This site asks a binder to cover exposed hydrophobic side chains on a helical surface while also satisfying the glutamines and charged residues around them, which are costly to bury without a partner. The target is an MPN domain-containing protein from unclassified Theionarchaea, and the binder is an antibody Fv. All structures and binding outcomes here are computed, not measured.

Target: MFLNQEQFRVILLDSKKRLIRTCIVSIGSLNAATVHPRDVYRPAITYGAASLILVHNHPSGDPTPSDQDILLAQQLYMCGSILDITVSDHAIIGTEGFVCLKEQELI

Starting design: VH: EVQLVESGGGLVQPGGSLRLSCAASGYTFDDYAIHWVRQAPGKGLEWIGGIIAFVGKSIFSPKFKGRFTISADTSKNTAYLQMNSLRAEDTAVYYCARSPGITIMNYWGQGTLVTVSS VL: DIQMTQSPSSLSASVGDRVTITCRASSSVKSLLNHWYQQKPGKAPKLLIYSAKTLYSGVPSRFSGSRSGTDFTLTISSLQPEDFATYYCQQMNIHLLPLTFGQGTKVEIK

Computed backbone of the complex, before any changes:
């Protein structure tokens, strides 16, 4: 459900969009200093993911993306494009809802 | 402390080749990308390309694709710029820069001068 | 490929003046990233502002950035003698991989 700390997770998908696994990448404050592309893409490469979904929560319960969330999502999306491992979406989870950054056209 | 030190610049004749090195220290090399950016005398900054260190995958400005290649040796914490078929207009100071998340260039080396002249 | 125009190409101002430099993109898409760099003569560039408006660590608060549609603006609220430099914007669309630097703006102190 929802946690006292921010968690950043990666859902790894195969070429048929089937779940390979979910990885916790970071616990605590999220920014470029705590979530690096290697932390996302090394597991993706290791498990042979064709695409992935990024997910994190806001302990406040408000799923509104911060400027730092948007930058992180955009940089991870670009890294995926370079590596040919598509970022299908990035979801931010709140208490009563969520925001998908692809629907917001931010990625 | 984060440091990037370029080396391998010098004088080269037109049509020649040169390999530049960017030796990195003070951080986990695999966590970041390395970009090459050049600056001709009296001119602005020009992005050449970059490499994602942990996989060795590079991207290039279309202008340089085919003549220049970028590689990295993670065991030596070093990125390389191989330049072939050099021309006078390639005369410039060449910088490497570290990039968290591919786009931001937050640490730069001092630059190394490449002069292409007969 | 992002087409952009950085303006002005140079300017002269006095210590204490408010200075504004603009980088205009060909597209207003939300996925357009903009970063600002300062370069002093004979030195490597230094990051000032990333993601249009976020001040990099250690950069004085007189520097600020903003975005309005296709226009990205760097502002120096009260110009200091150490701000004599050339300023570059860097832009990219995350869907279109090449980065591009603007041509630069040379700030000269009268």
């Amino acid at each position: 459900m929802f946690l006292n700390q921010e968690q950043f997770r990666v859902i790894l998908l195969d070429s048929k969009k089937r779940l390979i696994r979910t990885c916790i990448v970071s616990i605590g404050s999220l920014n470029a200093a705590t979530v690096h592309p290697r932390d996302v893409y090394r597991p993706a490469i290791t498990y042979g993911a064709a695409s992935l979904i990024l997910v994190h929560n806001h302990p406040s319960g408000d799923p509104t993306p911060s400027d730092q969330d948007i930058l992180l999502a955009q940089q991870l999306y670009m890294c995926g494009s370079i590596l040919d491992i598509t970022v299908s979406d990035h979801a931010i989870i709140g208490t009563e809802g969520f925001v998908c950054l692809k629907e917001q056209e931010l990625i | 402390e984060v440091q990037l030190v370029e080396s391998g610049g010098g004088l080269v004749q037109p049509g020649g080749s040169l390999r530049l090195s960017c030796a990195a220290s003070g951080y986990t090399f695999d966590d970041y990308a390395i970009h090459w950016v050049r600056q001709a005398p009296g001119k602005g900054l020009e992005w050449i390309g970059g490499i994602i260190a942990f996989v060795g995958k590079s991207i290039f400005s279309p202008k340089f694709k085919g003549r220049f290649t970028i590689s990295a040796d993670t065991s030596k914490n070093t990125a390389y710029l191989q330049m072939n078929s050099l021309r006078a207009e390639d005369t410039a100071v060449y910088y490497c820069a570290r990039s968290p998340g591919i786009t931001i260039m937050n640490y730069w080396g001092q630059g190394t001068l490449v002069t292409v002249s007969s | 490929d992002i087409q952009m125009t950085q303006s002005p190409s140079s300017l002269s101002a006095s210590v204490g003046d408010r200075v504004t430099i603009t980088c205009r993109a060909s597209s207003s898409v939300k996925s357009l990233l903009n970063h600002w760099y300062q370069q002093k003569p004979g030195k490597a560039p230094k990051l000032l502002i990333y993601s249009a408006k976020t001040l990099y660590s250690g950069v004085p608060s007189r520097f600020s950035g903003s975005r309005s549609g296709t226009d990205f603006t760097l502002t120096i609220s009260s110009l200091q003698p150490e701000d004599f430099a050339t300023y570059y914007c860097q832009q990219m669309n995350i869907h279109l991989l090449p980065l591009t630097f603007g041509q630069g703006t040379k700030v000269e102190i009268k």

Numbering is sequential along each chain, and residues without a heavy-chain or light-chain label belong to the target. Each candidate is built on and compared with the incumbent, the best design so far.

## Candidate 1

Light-chain H95F/L97F replaces a histidine that packs and hydrogen-bonds with Tyr77 and a leucine resting on Met78 and Ile82. The change is predicted to hurt binding badly. No reliable pose emerges; losing the hydrogen bond may contribute, but neither substitution is isolated.

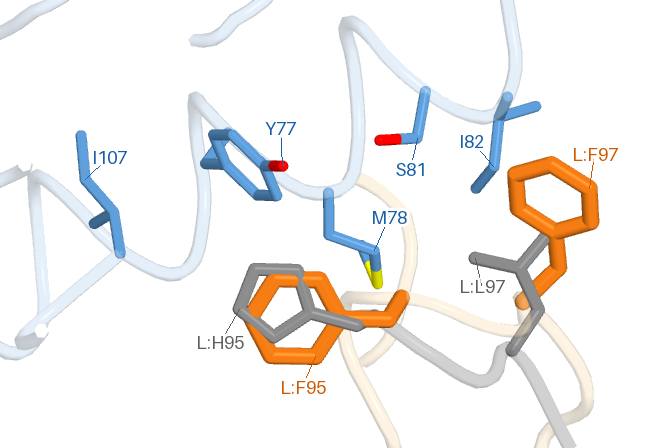
Light-chain H95F/L97F near Tyr77, Met78 and Ile82, with old side chains gray, new ones orange and target residues blue. Throughout, dashed lines are the polar contacts of just the one model drawn; some don't hold up in repeat predictions, and the text doesn't count them.

## Candidate 2

Light-chain S31V alters a CDR-L1 serine that grazes Gln74, Glu105 and Leu106. Under this variant, interaction is expected to be strongly disfavoured. The complex cannot be placed confidently, perhaps because this partly polar edge needs a hydroxyl.

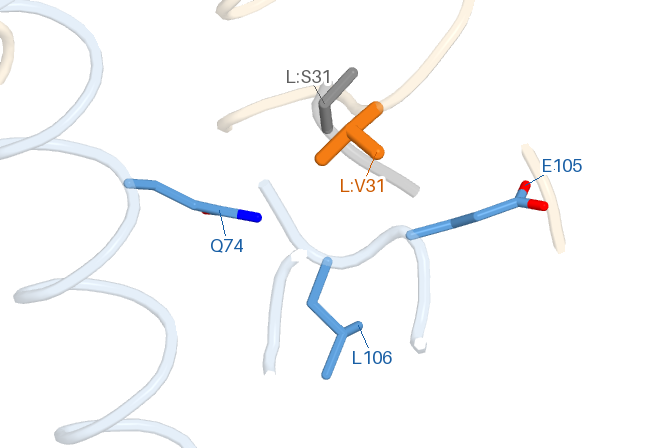
Light-chain S31V beside Gln74, Glu105 and Leu106.

## Candidate 3

Heavy-chain D31Y removes an aspartate that touches His36 and salt-bridges Arg38, close to like-charged Asp39; light-chain L97R replaces the leucine on Met78 and Ile82. Together they are a neutral change for predicted binding, so the incumbent stays. The tyrosine lies against His36 and Arg38, while the new arginine hydrogen-bonds to Ser81 and touches Ile82. Gains plausibly offset losses.

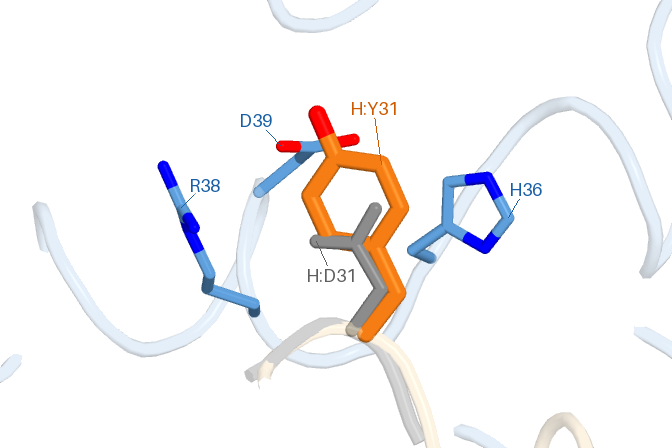
Heavy-chain D31Y with His36, Arg38 and Asp39.

## Candidate 4

Heavy-chain I59L changes a contact with Ile82, and light-chain I94L/H95E changes the CDR-L3 pair covering Gln74, Tyr77 and Ile107. The combination severely hurts modelled binding. Without a dependable pose, disrupted packing around Tyr77 is only a guess.

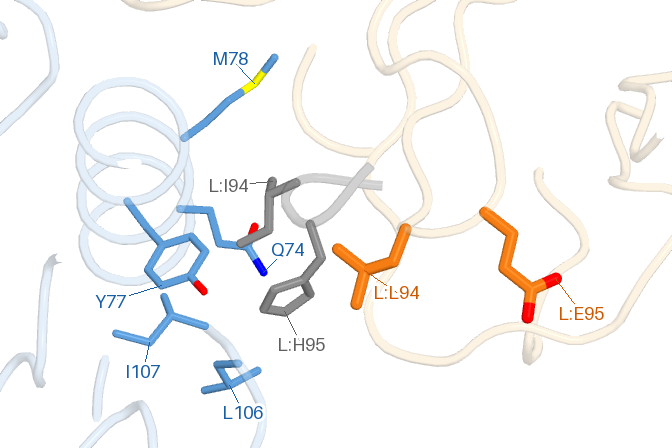
Light-chain I94L/H95E, overlaid on the incumbent's pose, near Gln74, Tyr77 and Ile107.

## Candidate 5

Light-chain Y50N/H95Y/L97N replaces a framework tyrosine on Leu71 and CDR-L3 contacts with Tyr77, Met78 and Ile82. With this variant, interaction is predicted to be heavily disfavoured. No convincing arrangement appears; the small polar asparagines may cover these hydrophobic residues poorly.

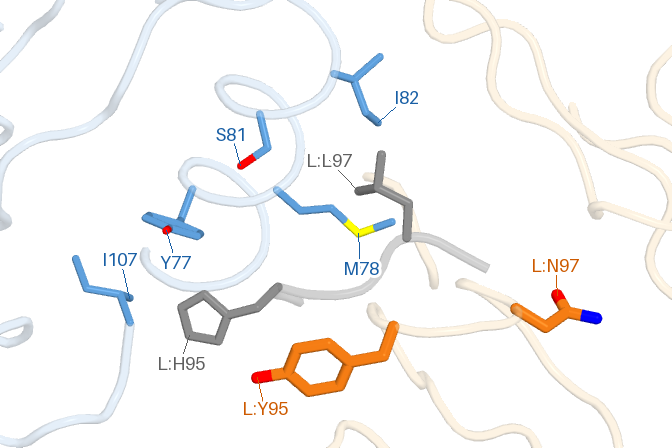
Light-chain H95Y/L97N, overlaid on the incumbent's pose, near Tyr77, Met78 and Ile82.

## Candidate 6

Heavy-chain D30E/D31G changes the aspartates paired with Arg42 and Arg38, and light-chain L33F enlarges a leucine skimming Leu71 and Gln74. The set is a major setback for computed binding. The antibody sits differently: the glutamate pairs with Arg38, the glycine backbone bonds to Gln75, and the phenylalanine meets Met78. The original salt bridges may help set the orientation.

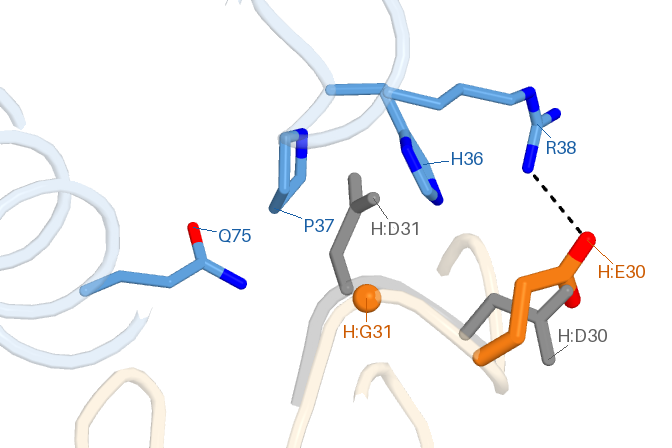
Heavy-chain D30E/D31G near His36, Arg38 and Gln75, with the incumbent overlaid on the candidate's pose.

## Candidate 7

Heavy-chain F54M removes a CDR-H2 ring lying against Pro37, Arg38 and Tyr41, while light-chain S31D replaces the serine near Glu105. The change is expected to hurt binding greatly. The pose is uncertain, leaving lost aromatic packing and repulsion from Glu105 both plausible.

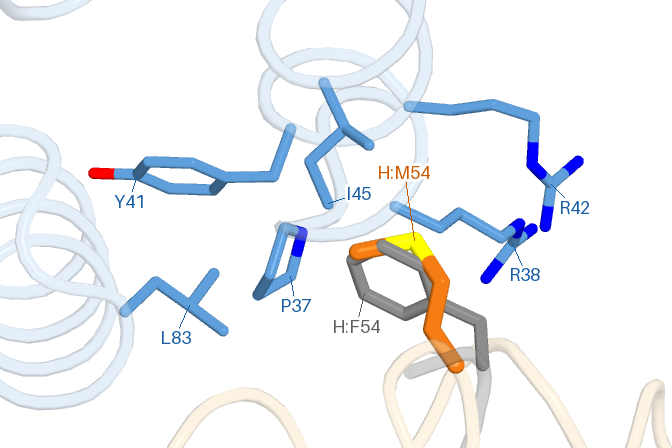
Heavy-chain F54M among Pro37, Arg38 and Tyr41.

## Candidate 8

Heavy-chain I104N and light-chain S31H alter glancing contacts, the first with Leu71 and Gln75, the second with Gln74, Glu105 and Leu106. Under this pair, modelled interaction is sharply disfavoured. No trustworthy pose results, though histidine could crowd the serine's space.

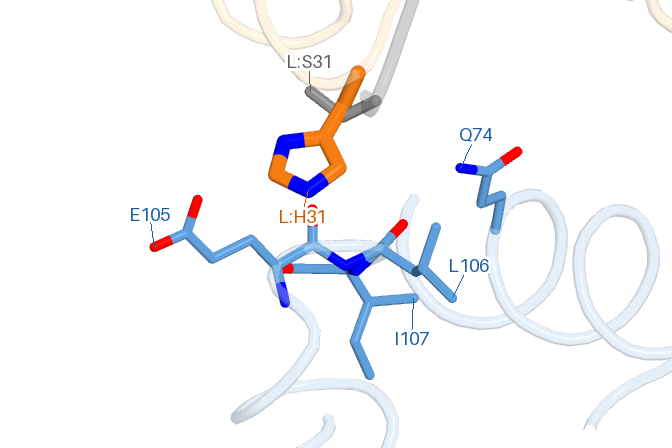
Light-chain S31H, overlaid on the incumbent's pose, beside Gln74, Glu105 and Leu106.

## Candidate 9

Heavy-chain A33V enlarges a CDR-H1 alanine with no persistent target contact. The substitution is a predicted improvement for binding and is carried forward. Valine makes no lasting contact either, but heavy-chain Phe54 gains Arg42, and heavy-chain Ile102 gains Ile82 and a backbone hydrogen bond to Gln75. Light-chain Lys30 loses its backbone bond to Gln74. The added bulk probably acts by positioning neighbouring loops.

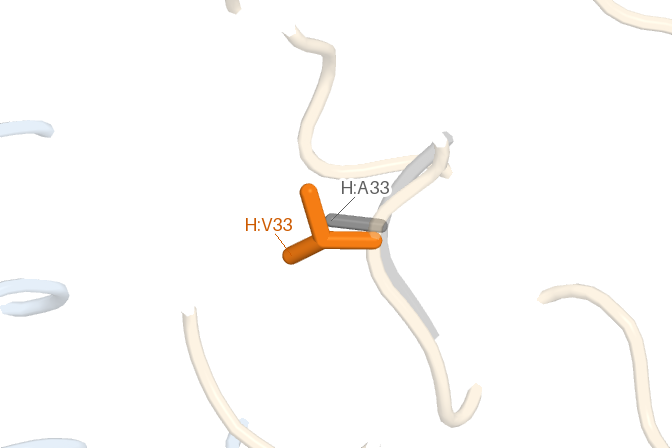
Heavy-chain A33V, with no target residue near enough to draw.

## Candidate 10

Heavy-chain F54Y adds a hydroxyl to the ring against Pro37, Arg38, Tyr41 and Arg42; light-chain S51F enlarges a serine on Leu71. The change hurts predicted binding severely. No reliable complex emerges, and either larger side chain might obstruct a close fit.

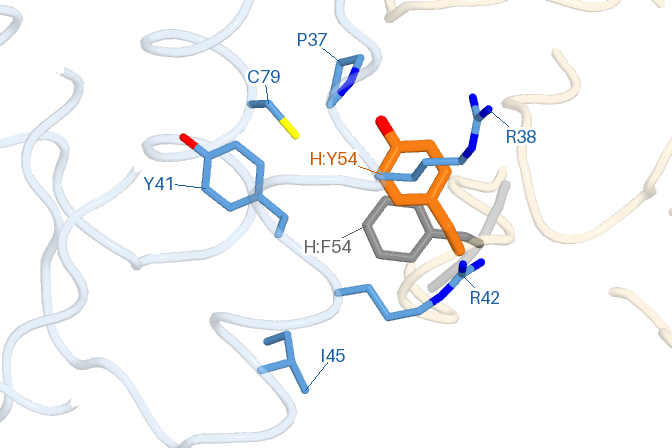
Heavy-chain F54Y among Pro37, Arg38, Tyr41 and Arg42.

## Candidate 11

Heavy-chain I52L/P100L changes an isoleucine on Ile82 and Leu83 and a proline brushing Ala32; light-chain S31T changes the serine near Gln74, Glu105 and Leu106. Under this variant, interaction is predicted to be favoured, and it becomes the incumbent.

Heavy-chain Leu52 adds Cys79, heavy-chain Leu100 meets Ala33, and light-chain Thr31 reaches Ile107. Light-chain Lys30 regains its Gln74 bond, although heavy-chain Thr103 loses packing against Gln75. Broader nonpolar contact may explain the gain, which cannot be assigned to one substitution. Since threonine is shaped like valine, its acceptance suggests that the hydroxyl matters.

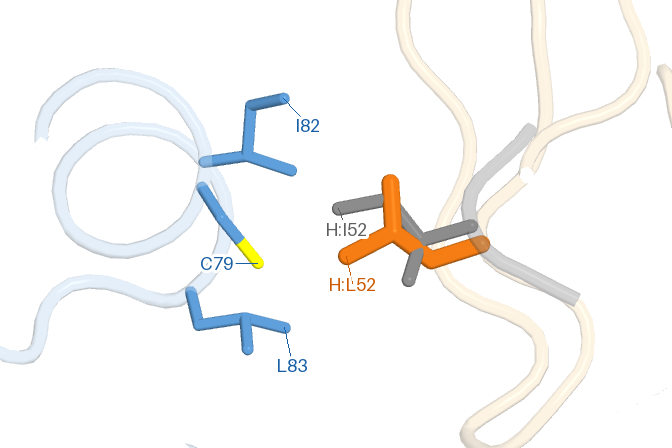
Heavy-chain I52L against Cys79, Ile82 and Leu83.

## Candidate 12

Heavy-chain I102V shortens a CDR-H3 residue that covers Met78, Cys79 and Ile82 and bonds to Gln75 through its backbone. The substitution is neutral for computed binding and is not kept. All these contacts persist, so the extra carbon seems dispensable.

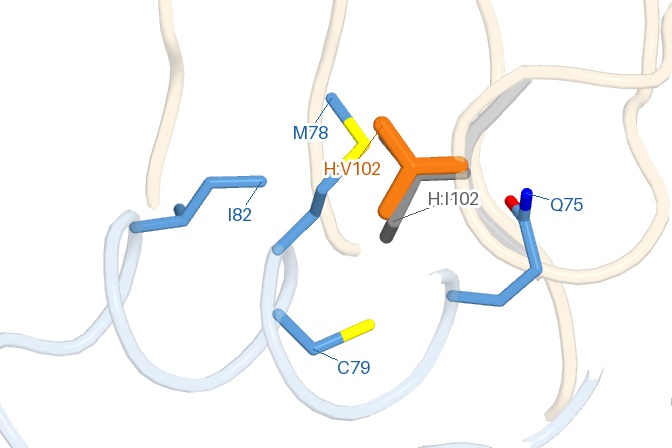
Heavy-chain I102V with Gln75, Met78, Cys79 and Ile82.

## Candidate 13

Heavy-chain I102F enlarges that same residue, while light-chain L33R/S51G replaces a leucine skimming the helix from Leu71 to Met78 and the serine on Leu71. The change leaves predicted binding about level, and the incumbent stands. Phenylalanine drops Cys79 but keeps the other contacts, and the arginine and glycine only brush the target. New packing elsewhere, including heavy-chain Ile104 on Gln75, may compensate.

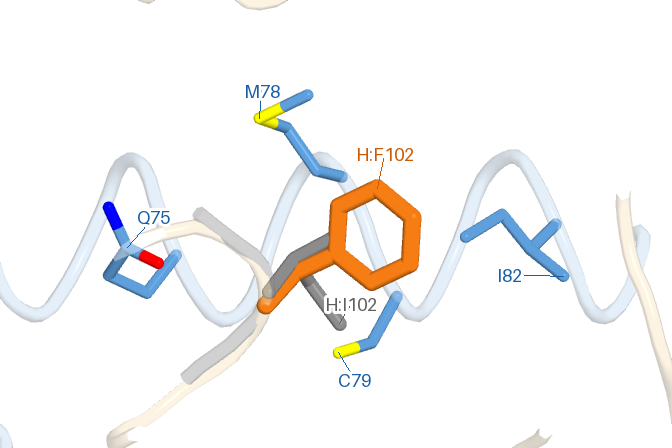
Heavy-chain I102F with Gln75, Met78, Cys79 and Ile82.

## Candidate 14

Heavy-chain S58A/T103S comes with light-chain L96S. Of the old residues, only the threonine steadily engages the target, hydrogen-bonding to Gln75 and touching Met78. Interaction is expected to be essentially unaffected, and nothing is adopted. Heavy-chain Ser103 loses Met78, which light-chain Ser96 now grazes, but preserves the bonding to Gln75, probably this position's main job.

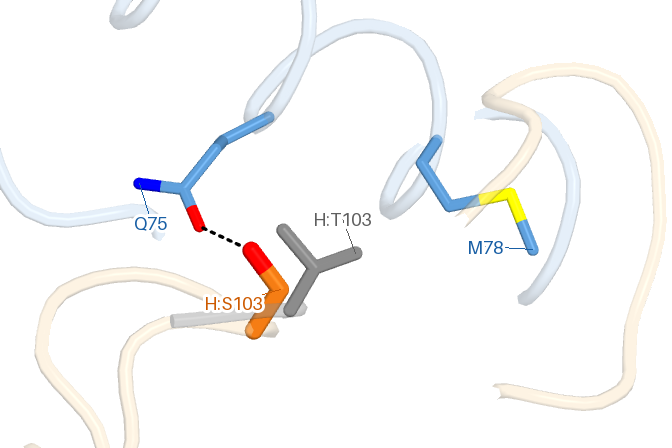
Heavy-chain T103S beside Gln75 and Met78.

## Candidate 15

Light-chain K30Y replaces a lysine that lies along Glu105 and Leu106, bonding to Gln74 through its backbone and to the Gln104 backbone through its side chain. The substitution is a setback for modelled binding. Tyrosine retains only Leu106, suggesting that a rigid ring cannot reproduce the flexible amine's reach.

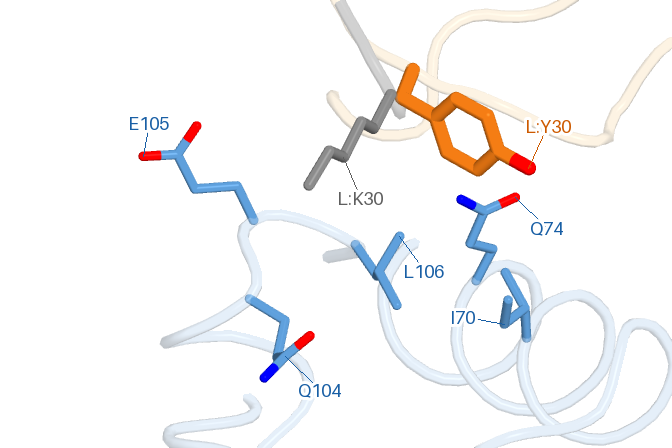
Light-chain K30Y near Gln74, Gln104, Glu105 and Leu106.

## Candidate 16

Light-chain I94M changes an isoleucine nestled among Gln74, Tyr77, Met78 and Ile107. The change is predicted to hurt binding. Methionine loses Met78, light-chain Lys30 loses Leu106, and light-chain His95 loses a hydrogen bond to the Ile107 backbone. The branched isoleucine may brace this corner.

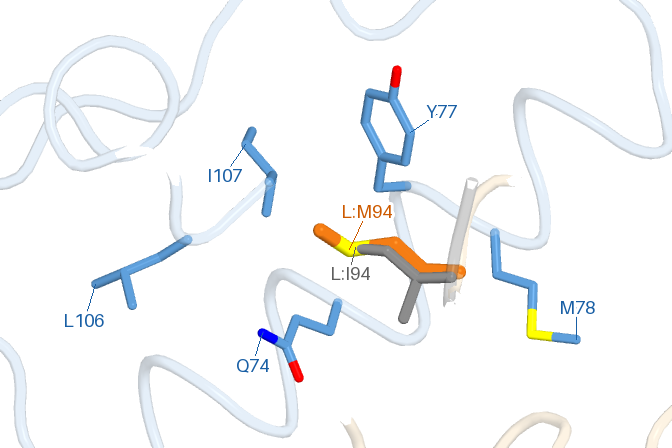
Light-chain I94M among Gln74, Tyr77, Met78 and Ile107.

## Candidate 17

Heavy-chain F54Y, now alone, modifies the ring on Pro37, Arg38 and Tyr41. Under this variant, computed interaction is disfavoured. Tyrosine keeps only Arg38, and heavy-chain Leu100 leaves Ala33. The hydroxyl probably fits poorly here and displaces the ring.

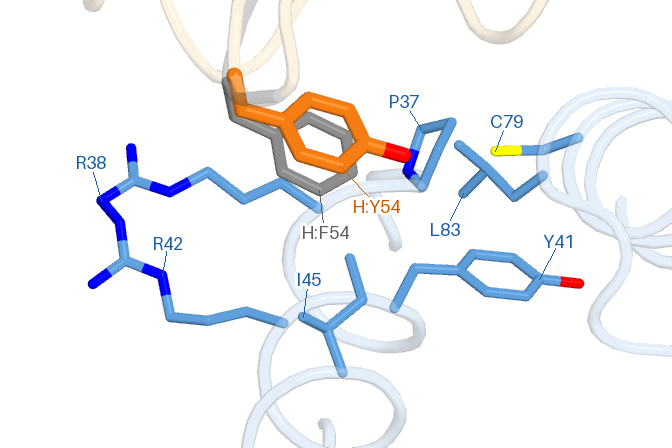
Heavy-chain F54Y near Pro37, Arg38 and Tyr41.

## Candidate 18

Heavy-chain A53T/I102V changes a CDR-H2 alanine without lasting target contact and the isoleucine on Met78, Cys79 and Ile82. The pair is an improvement for predicted binding and is kept. Threonine makes no steady contact, and valine preserves the existing ones. Because the valine alone is neutral, the threonine is implicated, by itself or in combination, but the contacts do not explain how.

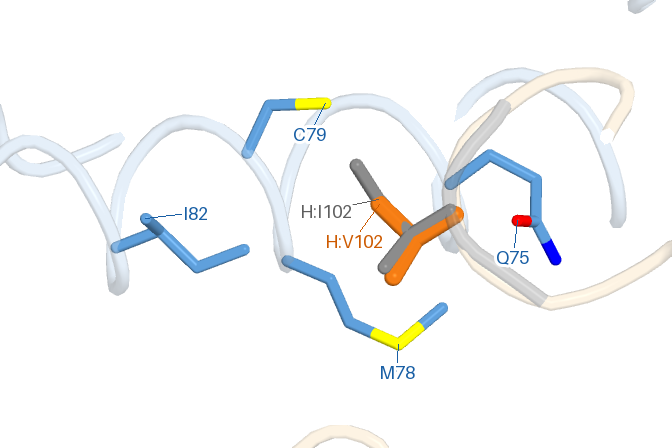
Heavy-chain I102V beside Gln75, Met78, Cys79 and Ile82.

## What the target asks of a binder

The best design is candidate 18, carrying heavy-chain A33V/I52L/A53T/P100L/I102V and light-chain S31T. It is predicted to bind far better than the start, with a confidently modelled interface.

Final design: VH: EVQLVESGGGLVQPGGSLRLSCAASGYTFDDYVIHWVRQAPGKGLEWIGGILTFVGKSIFSPKFKGRFTISADTSKNTAYLQMNSLRAEDTAVYYCARSLGVTIMNYWGQGTLVTVSS VL: DIQMTQSPSSLSASVGDRVTITCRASSSVKTLLNHWYQQKPGKAPKLLIYSAKTLYSGVPSRFSGSRSGTDFTLTISSLQPEDFATYYCQQMNIHLLPLTFGQGTKVEIK

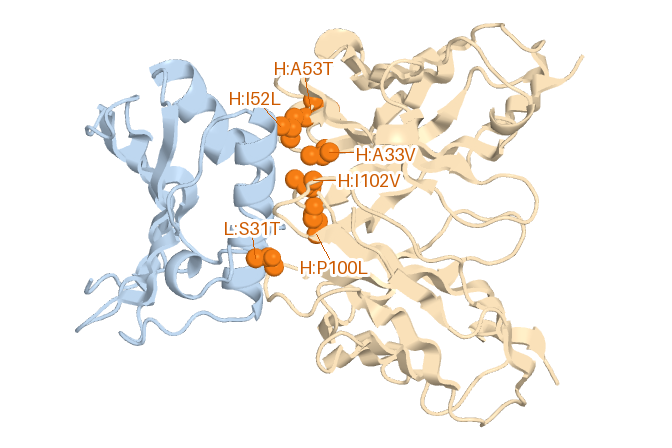
The final complex, with the target pale blue, the binder pale orange and side chains that differ from the start as orange spheres.

The predictions favour aliphatic cover over Met78, Cys79, Ile82 and Leu83, supplied by heavy-chain Leu52 and Val102 and light-chain Ile94 and Leu97, with heavy-chain Phe54 against Pro37, Arg38 and Tyr41. Heavy-chain position 102 accepts several hydrophobic sizes. Slightly larger side chains just off the interface, at heavy-chain positions 33 and 53, also appear useful.

Around this core they favour polar partners: a hydroxyl at heavy-chain position 103 for Gln75, light-chain Lys30 for the Gln104 backbone, and serine or threonine at light-chain position 31. Acidic CDR-H1 residues meet Arg38, and light-chain Lys53 pairs with Asp67.

They disfavour tyrosine at heavy-chain position 54 or light-chain position 30, valine at light-chain position 31, and methionine at light-chain position 94. They also favour leaving light-chain His95 against Tyr77, since every candidate replacing it fares far worse, although always alongside other substitutions.